The target is a YCII-related domain-containing protein from Hypocreales.

Target sequence: MDSEWLVIIQDRKDAGEKRTTSLNGHLAGMAKDPKDLWVLGGYCVAEHGKGNDTKLTGSALIARAPSKDIVEARIKNDSFYKDGVWDPETLMILPYVSTIRQPL

Starting binder sequence: DLALMQFVIALINAPKDELEDIAKLARRQLDYIESEKDKKLLKDAIKHALKYIKKSKKGRLTKKQKKEVLKVIAKHDKKLAKEVKKYVLN

Predicted starting complex, target first:
Amino acid sequence: MDSEWLVIIQDRKDAGEKRTTSLNGHLAGMAKDPKDLWVLGGYCVAEHGKGNDTKLTGSALIARAPSKDIVEARIKNDSFYKDGVWDPETLMILPYVSTIRQPL
Amino acid sequence: DLALMQFVIALINAPKDELEDIAKLARRQLDYIESEKDKKLLKDAIKHALKYIKKSKKGRLTKKQKKEVLKVIAKHDKKLAKEVKKYVLN
């Protein structure tokens, strides 16, 4: 039985251009994952409304998996984690239950 | 849109063995884009990246090919193309 897990992780302050250079590996990895693993994926920003000057600060995702350990293992194997984009000390994996889901 | 920018950067920078995976993921994103302009932009980015990678002898887009994709993107959103350029050239 699969449960949902909310993943929040911040970028390292010294990530710099690593997010750009690791981006294609990160997305390619997500494309190869089981179709139902990633319910939601995205990034966090320092402020809304900044357009092209927006500073990326981290990532937020929702995964479907049987256990927290599966999600944690996958996050630790992600290009962003391996390449030093994500700060390991900020990782949160929270059991999650949706109350509202709406299509765009 | 920053999400759109991330996909476009990845499509332009990806090596051949990652590009089809990234394109597959980007196509799924189309269902969640409200702006018709942004949908057309992403569709064109996917199409041209896949076209040019087949012609590349280096296993990734050449600088000339990246500039061609940027021209296609600029037809839809000049500001976005200018921003993406910072991350794909140099």

All structures and outcomes described here are computed predictions, and none has been measured.

Design 1 introduces E18Q and Y32F into the binder's helix 2, where E18 rests against target N24 and A28, and Y32 against target L104. It ranks level with the starting binder, which remains the running best. Q18 keeps both contacts, while F32 only grazes L104. Neither the glutamate's charge nor the tyrosine's hydroxyl appears essential.

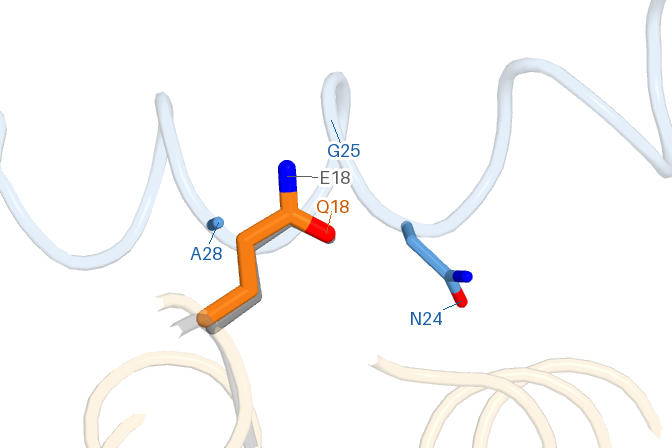
E18Q beside target N24, G25 and A28, with the old side chain in gray, the new one in orange and target residues in blue. These views use one predicted model apiece and draw its polar contacts as dashes; only those that persist from model to model count as bonds in the text.

Design 2 combines Q6L and A10H in helix 1 with L25F in helix 2. Q6 contacts target L23 and Y43, A10 meets target L23, and L25 meets target L27. The design ranks far lower. Its placement on the target is too uncertain to assign contacts. Larger side chains at 10 and 25 may crowd the target helix, but no single mutation can be blamed.

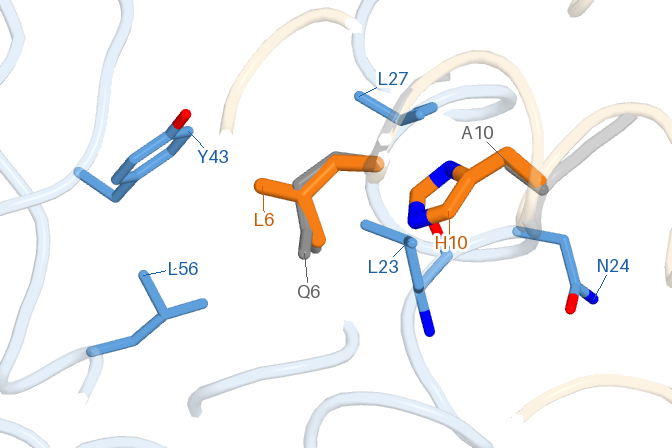
Q6L and A10H, laid onto the earlier design's pose, near target L23, N24, L27 and Y43.

Design 3 carries F7I in helix 1, R28Y in helix 2 and E34L in a loop. F7 lies against target L27, R28 brushes target M30, A31 and K35, and E34 just reaches target L104. The ranking is far lower, and no reliable binding arrangement emerges. Losing the aromatic ring against L27 is one possible cause, inseparable here from the other changes.

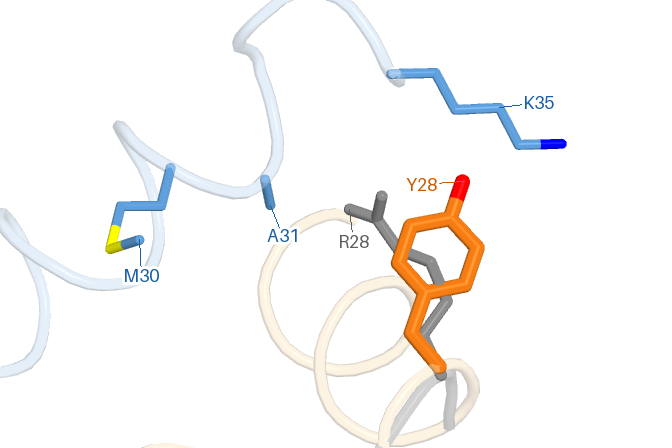
R28Y with target M30, A31 and K35.

Design 4 joins E18Q with K24Y in helix 2 and Y87T in helix 5. E18 touches target N24 and A28, K24 skims target A31, and Y87 leans on target T20. The ranking is essentially unchanged. Q18 and T87 keep the same partners, and Y24 lightly touches target A31 and K35, suggesting that little is gained or lost.

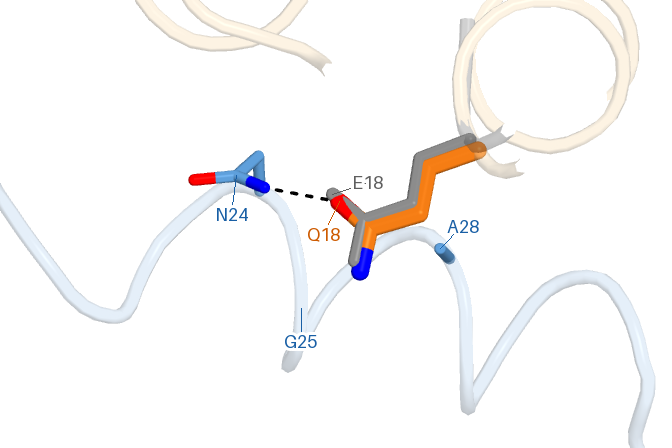
E18Q near target N24, G25 and A28.

Design 5 makes D21N and K24R in helix 2. D21 contacts target A28 and forms a salt bridge with target K32, whereas K24 hardly reaches target A31. This pair ranks far lower, and the binder cannot be placed with confidence. Asparagine lacks the charge that pairs with K32, making the lost salt bridge a likely cause, although K24R may contribute.

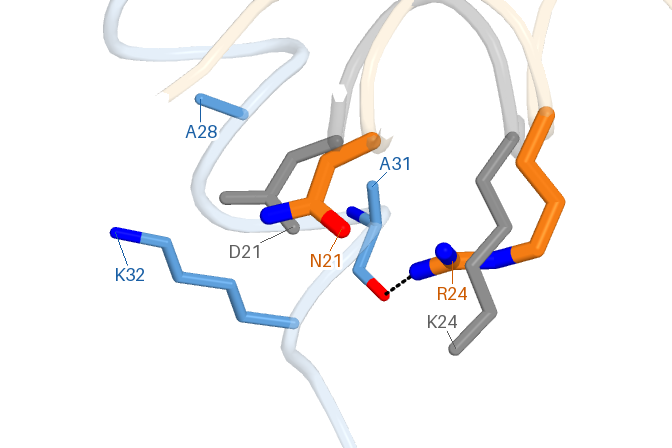
D21N and K24R with target A28, A31 and K32.

Design 6 pairs I22V in helix 2 with Y87V. I22 sits against target N24, L27 and A28, and Y87 against target T20. It ranks about even with the running best. The shorter V22 loses L27 but keeps the other two, and V87 still meets T20, a contact that apparently needs no aromatic ring.

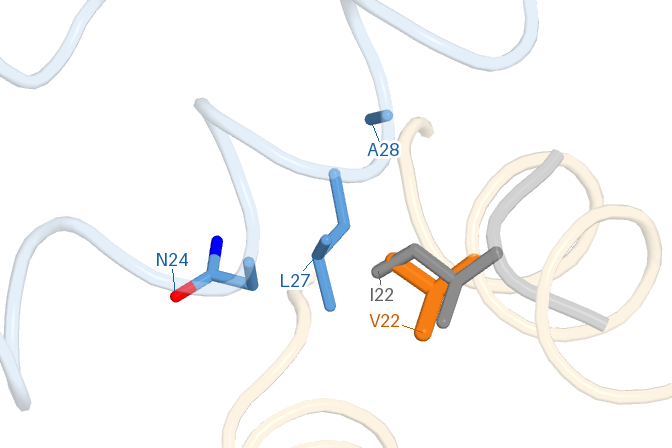
I22V with target N24, L27 and A28.

Design 7 has I22V alone, trimming a methyl group from the side chain facing target N24, L27 and A28. The ranking holds steady. V22 again touches N24 and A28 without L27, a loss that the starting sequence seems to tolerate.

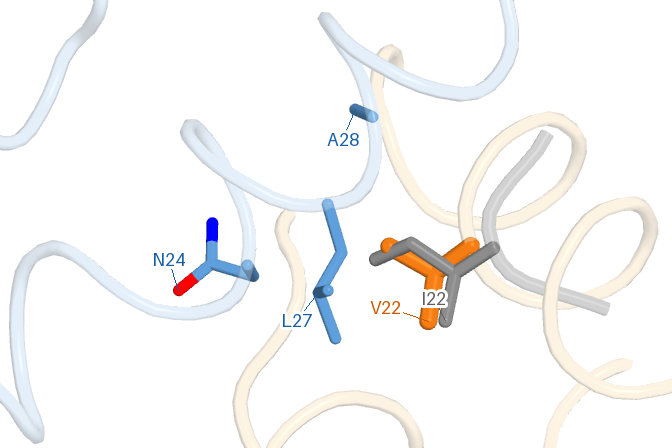
I22V beside target N24, L27 and A28.

Design 8 makes only Y87K, replacing the tyrosine on target T20. It ranks higher and becomes the running best. K87 retains T20 and adds a salt bridge to target E17. Threonine and valine also reached T20 in designs that gained nothing, so the charge pairing is the likely advantage.

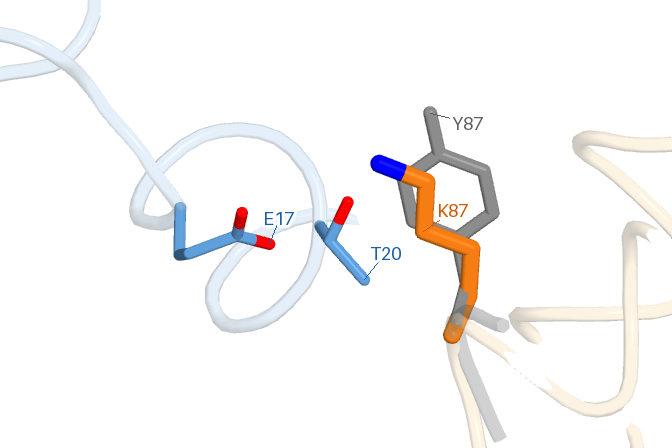
Y87K with target E17 and T20.

Design 9 adds A10G in helix 1, L19A in helix 2 and E83M in helix 5. In the running best, A10 contacts target L23 and N24, L19 has no consistent target partner, and E83 meets target loop residue N52. The result ranks higher, and all three mutations are carried forward. G10 only skims target L23, N24 and L27, A19 remains unengaged, and M83 keeps N52. Binder Q6 regains contact with target Y43, and binder L25 now reaches target A31. Glycine may let the helices settle closer, though its effect is not isolated.

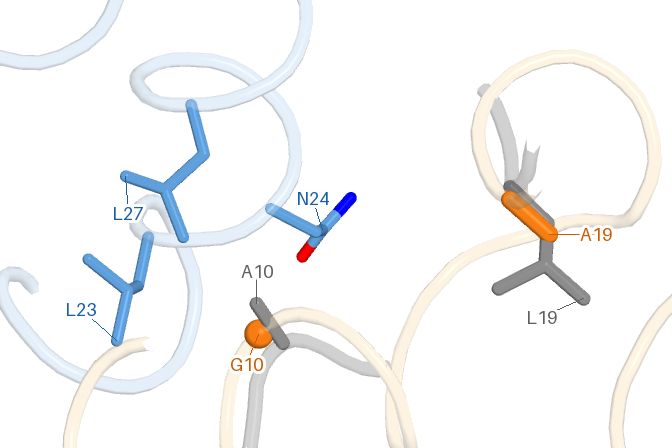
A10G and L19A with target L23, N24 and L27.

Design 10 places A3E and Q6L in helix 1. A3 makes a backbone hydrogen bond to target Y43, and Q6 lies against target L23 and Y43. It ranks lower than the running best. E3 preserves its bond and L6 adds target L56 to the existing contacts, but binder L2 loses its own backbone bond to Y43. The start of the helix may fit less well despite the extra hydrophobic contact.

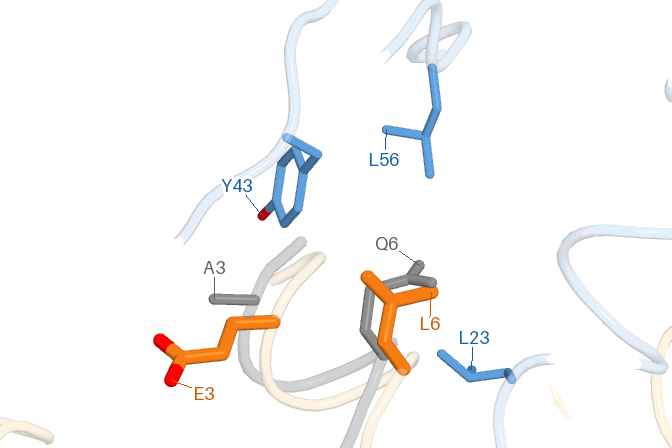
Q6L and A3E near target L23, Y43 and L56.

Design 11 brings M5Q in helix 1 and A45V in helix 3, where neither original residue consistently touches the target. Ranking higher, it takes over as the running best. Q5 brushes target N52, and V45 makes no lasting target contact. Binder L2 exchanges target T54 for L56, binder R28 settles against target K35, and binder L2 and A3 lose their backbone bonds to target Y43. This suggests an indirect shift in fit, but the contacts do not clearly explain the gain.

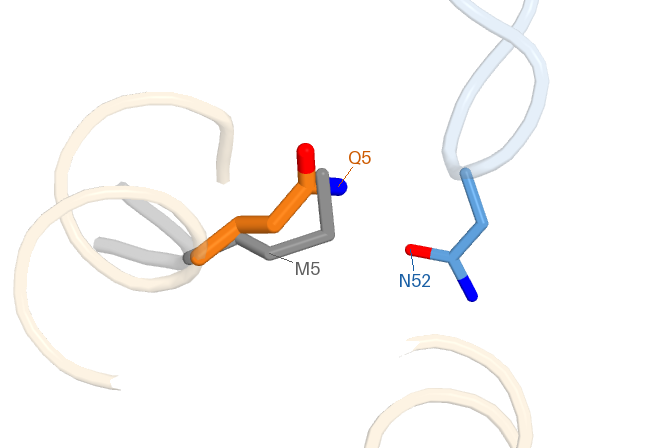
M5Q beside target N52.

Design 12 combines I22V and A23G in helix 2 with T62S in a loop. Of the original residues, only I22 steadily engages the target, at N24, L27 and A28. The combination ranks lower. V22 loses N24, G23 and S62 gain no partners, and binder R28 no longer rests on target K35. The smaller valine may fit less snugly, and glycine may loosen the helix.

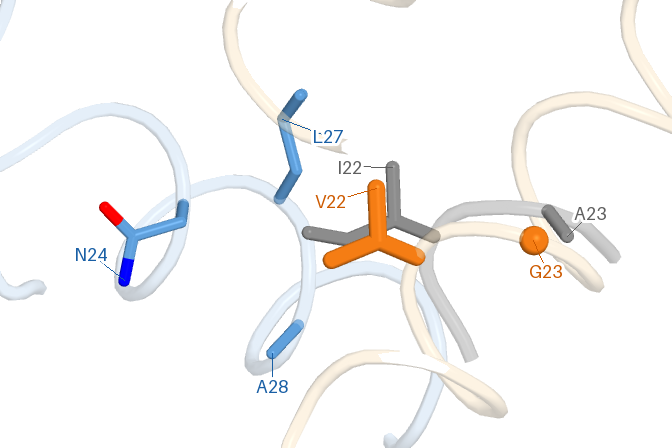
I22V and A23G with target N24, L27 and A28.

Design 13 reverses a charge in helix 3 with K40E, at a position lacking regular target contact. Its rank is about the same, so the running best stands. E40 likewise finds no partner. The contact between binder R28 and target K35 disappears here too, suggesting that it matters little.

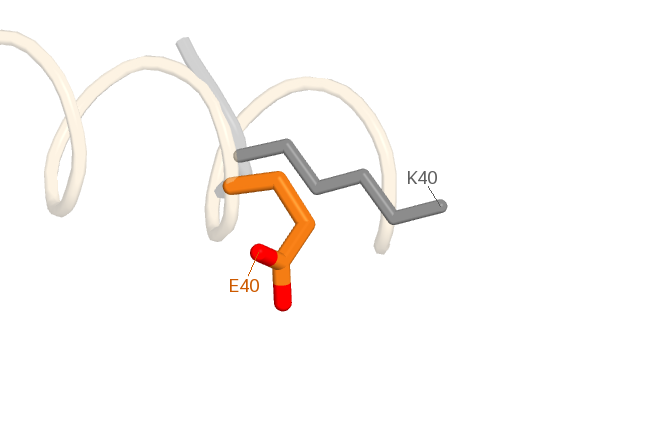
K40E, with no target residue close enough to draw.

Design 14 couples Q6T with I22V. Q6 touches target L23 and Y43, and I22 touches target N24, L27 and A28. The design ranks far lower. Yet T6 keeps its partners, adds L27 and hydrogen-bonds to Y43, while V22 retains its contacts. Binder R28 loses target K35, but the contacts do not account for so large a drop. Threonine's weak preference for helices may play a part.

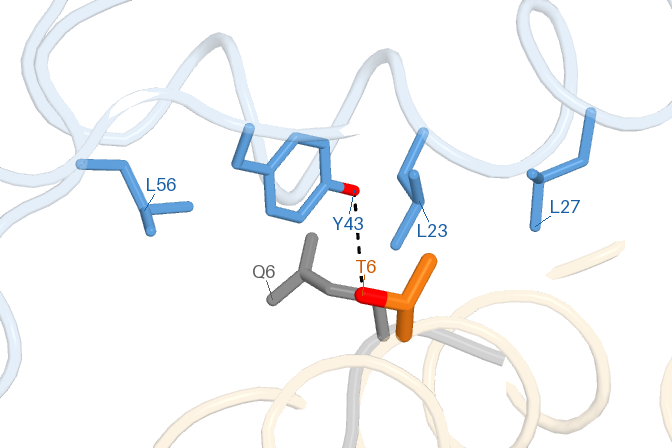
Q6T with target L23, L27, Y43 and L56.

Design 15 applies I22V by itself to the running best, again opposite target N24, L27 and A28. It ranks lower. V22 keeps all these partners, while binder R28 loses target K35. Isoleucine's extra bulk may matter more in this sequence than in the starting one. The steeper fall of design 14 implies a further cost from Q6T.

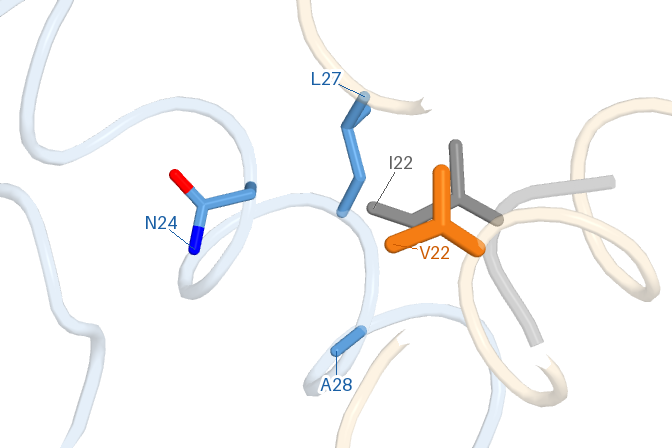
I22V near target N24, L27 and A28.

Design 16 makes V69L in helix 4, where the valine has no persistent target contact. The ranking is comparable, and the mutation is not kept. L69 also stays out of the interface, which probably explains the result, and binder R28 again parts from target K35 without evident cost.

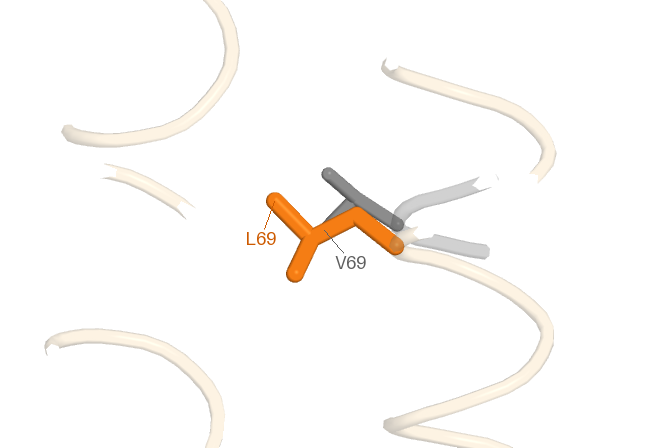
V69L, with no target residue near enough to show.

The overall best is design 11, which carries M5Q, A10G, L19A, A45V, E83M and Y87K. It ranks far higher than the starting binder, and its interface is predicted with confidence.

Final binder sequence: DLALQQFVIGLINAPKDEAEDIAKLARRQLDYIESEKDKKLLKDVIKHALKYIKKSKKGRLTKKQKKEVLKVIAKHDKKLAKMVKKKVLN

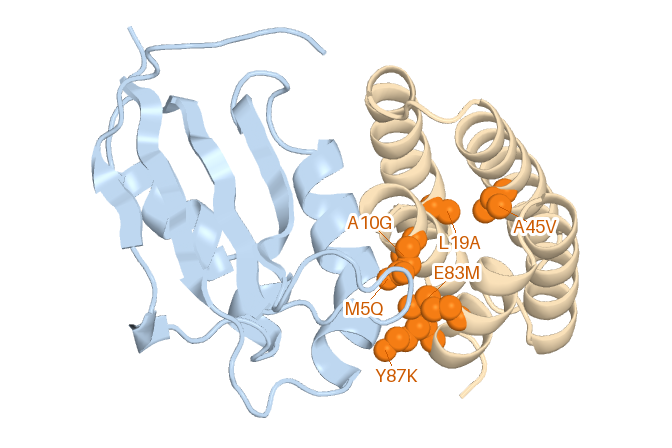
The final complex, with the target in pale blue, the binder in pale orange and side chains that differ from the start as orange spheres.

The predictions favor a binder that covers the target's helical face with hydrophobic side chains: binder I9 on target L23, binder F7 and I22 on target L27, and binder L25 across target L27, M30 and A31. Beside these, binder L2 meets target Y43 and L56, and glutamine at binder position 6 spans target L23 and Y43.

Polar contacts flank this patch. Binder position 21 appears to need an acid for target K32. Binder E18 hydrogen-bonds to target N24, although glutamine is tolerated there in the starting sequence. Lysine is favored at binder position 87, near target T20 and E17, even though its salt bridge is not retained in the final model. Glycine at binder position 10, and methionine at 83 against target N52, are supported only as part of a group of mutations.

The predictions disfavor threonine at binder position 6 and, in the improved sequence, valine at 22. Designs that neutralize D21, replace F7, put leucine at 6 or enlarge positions 10 and 25 also rank lower, though each includes other mutations. Added contacts alone do not ensure better predicted binding.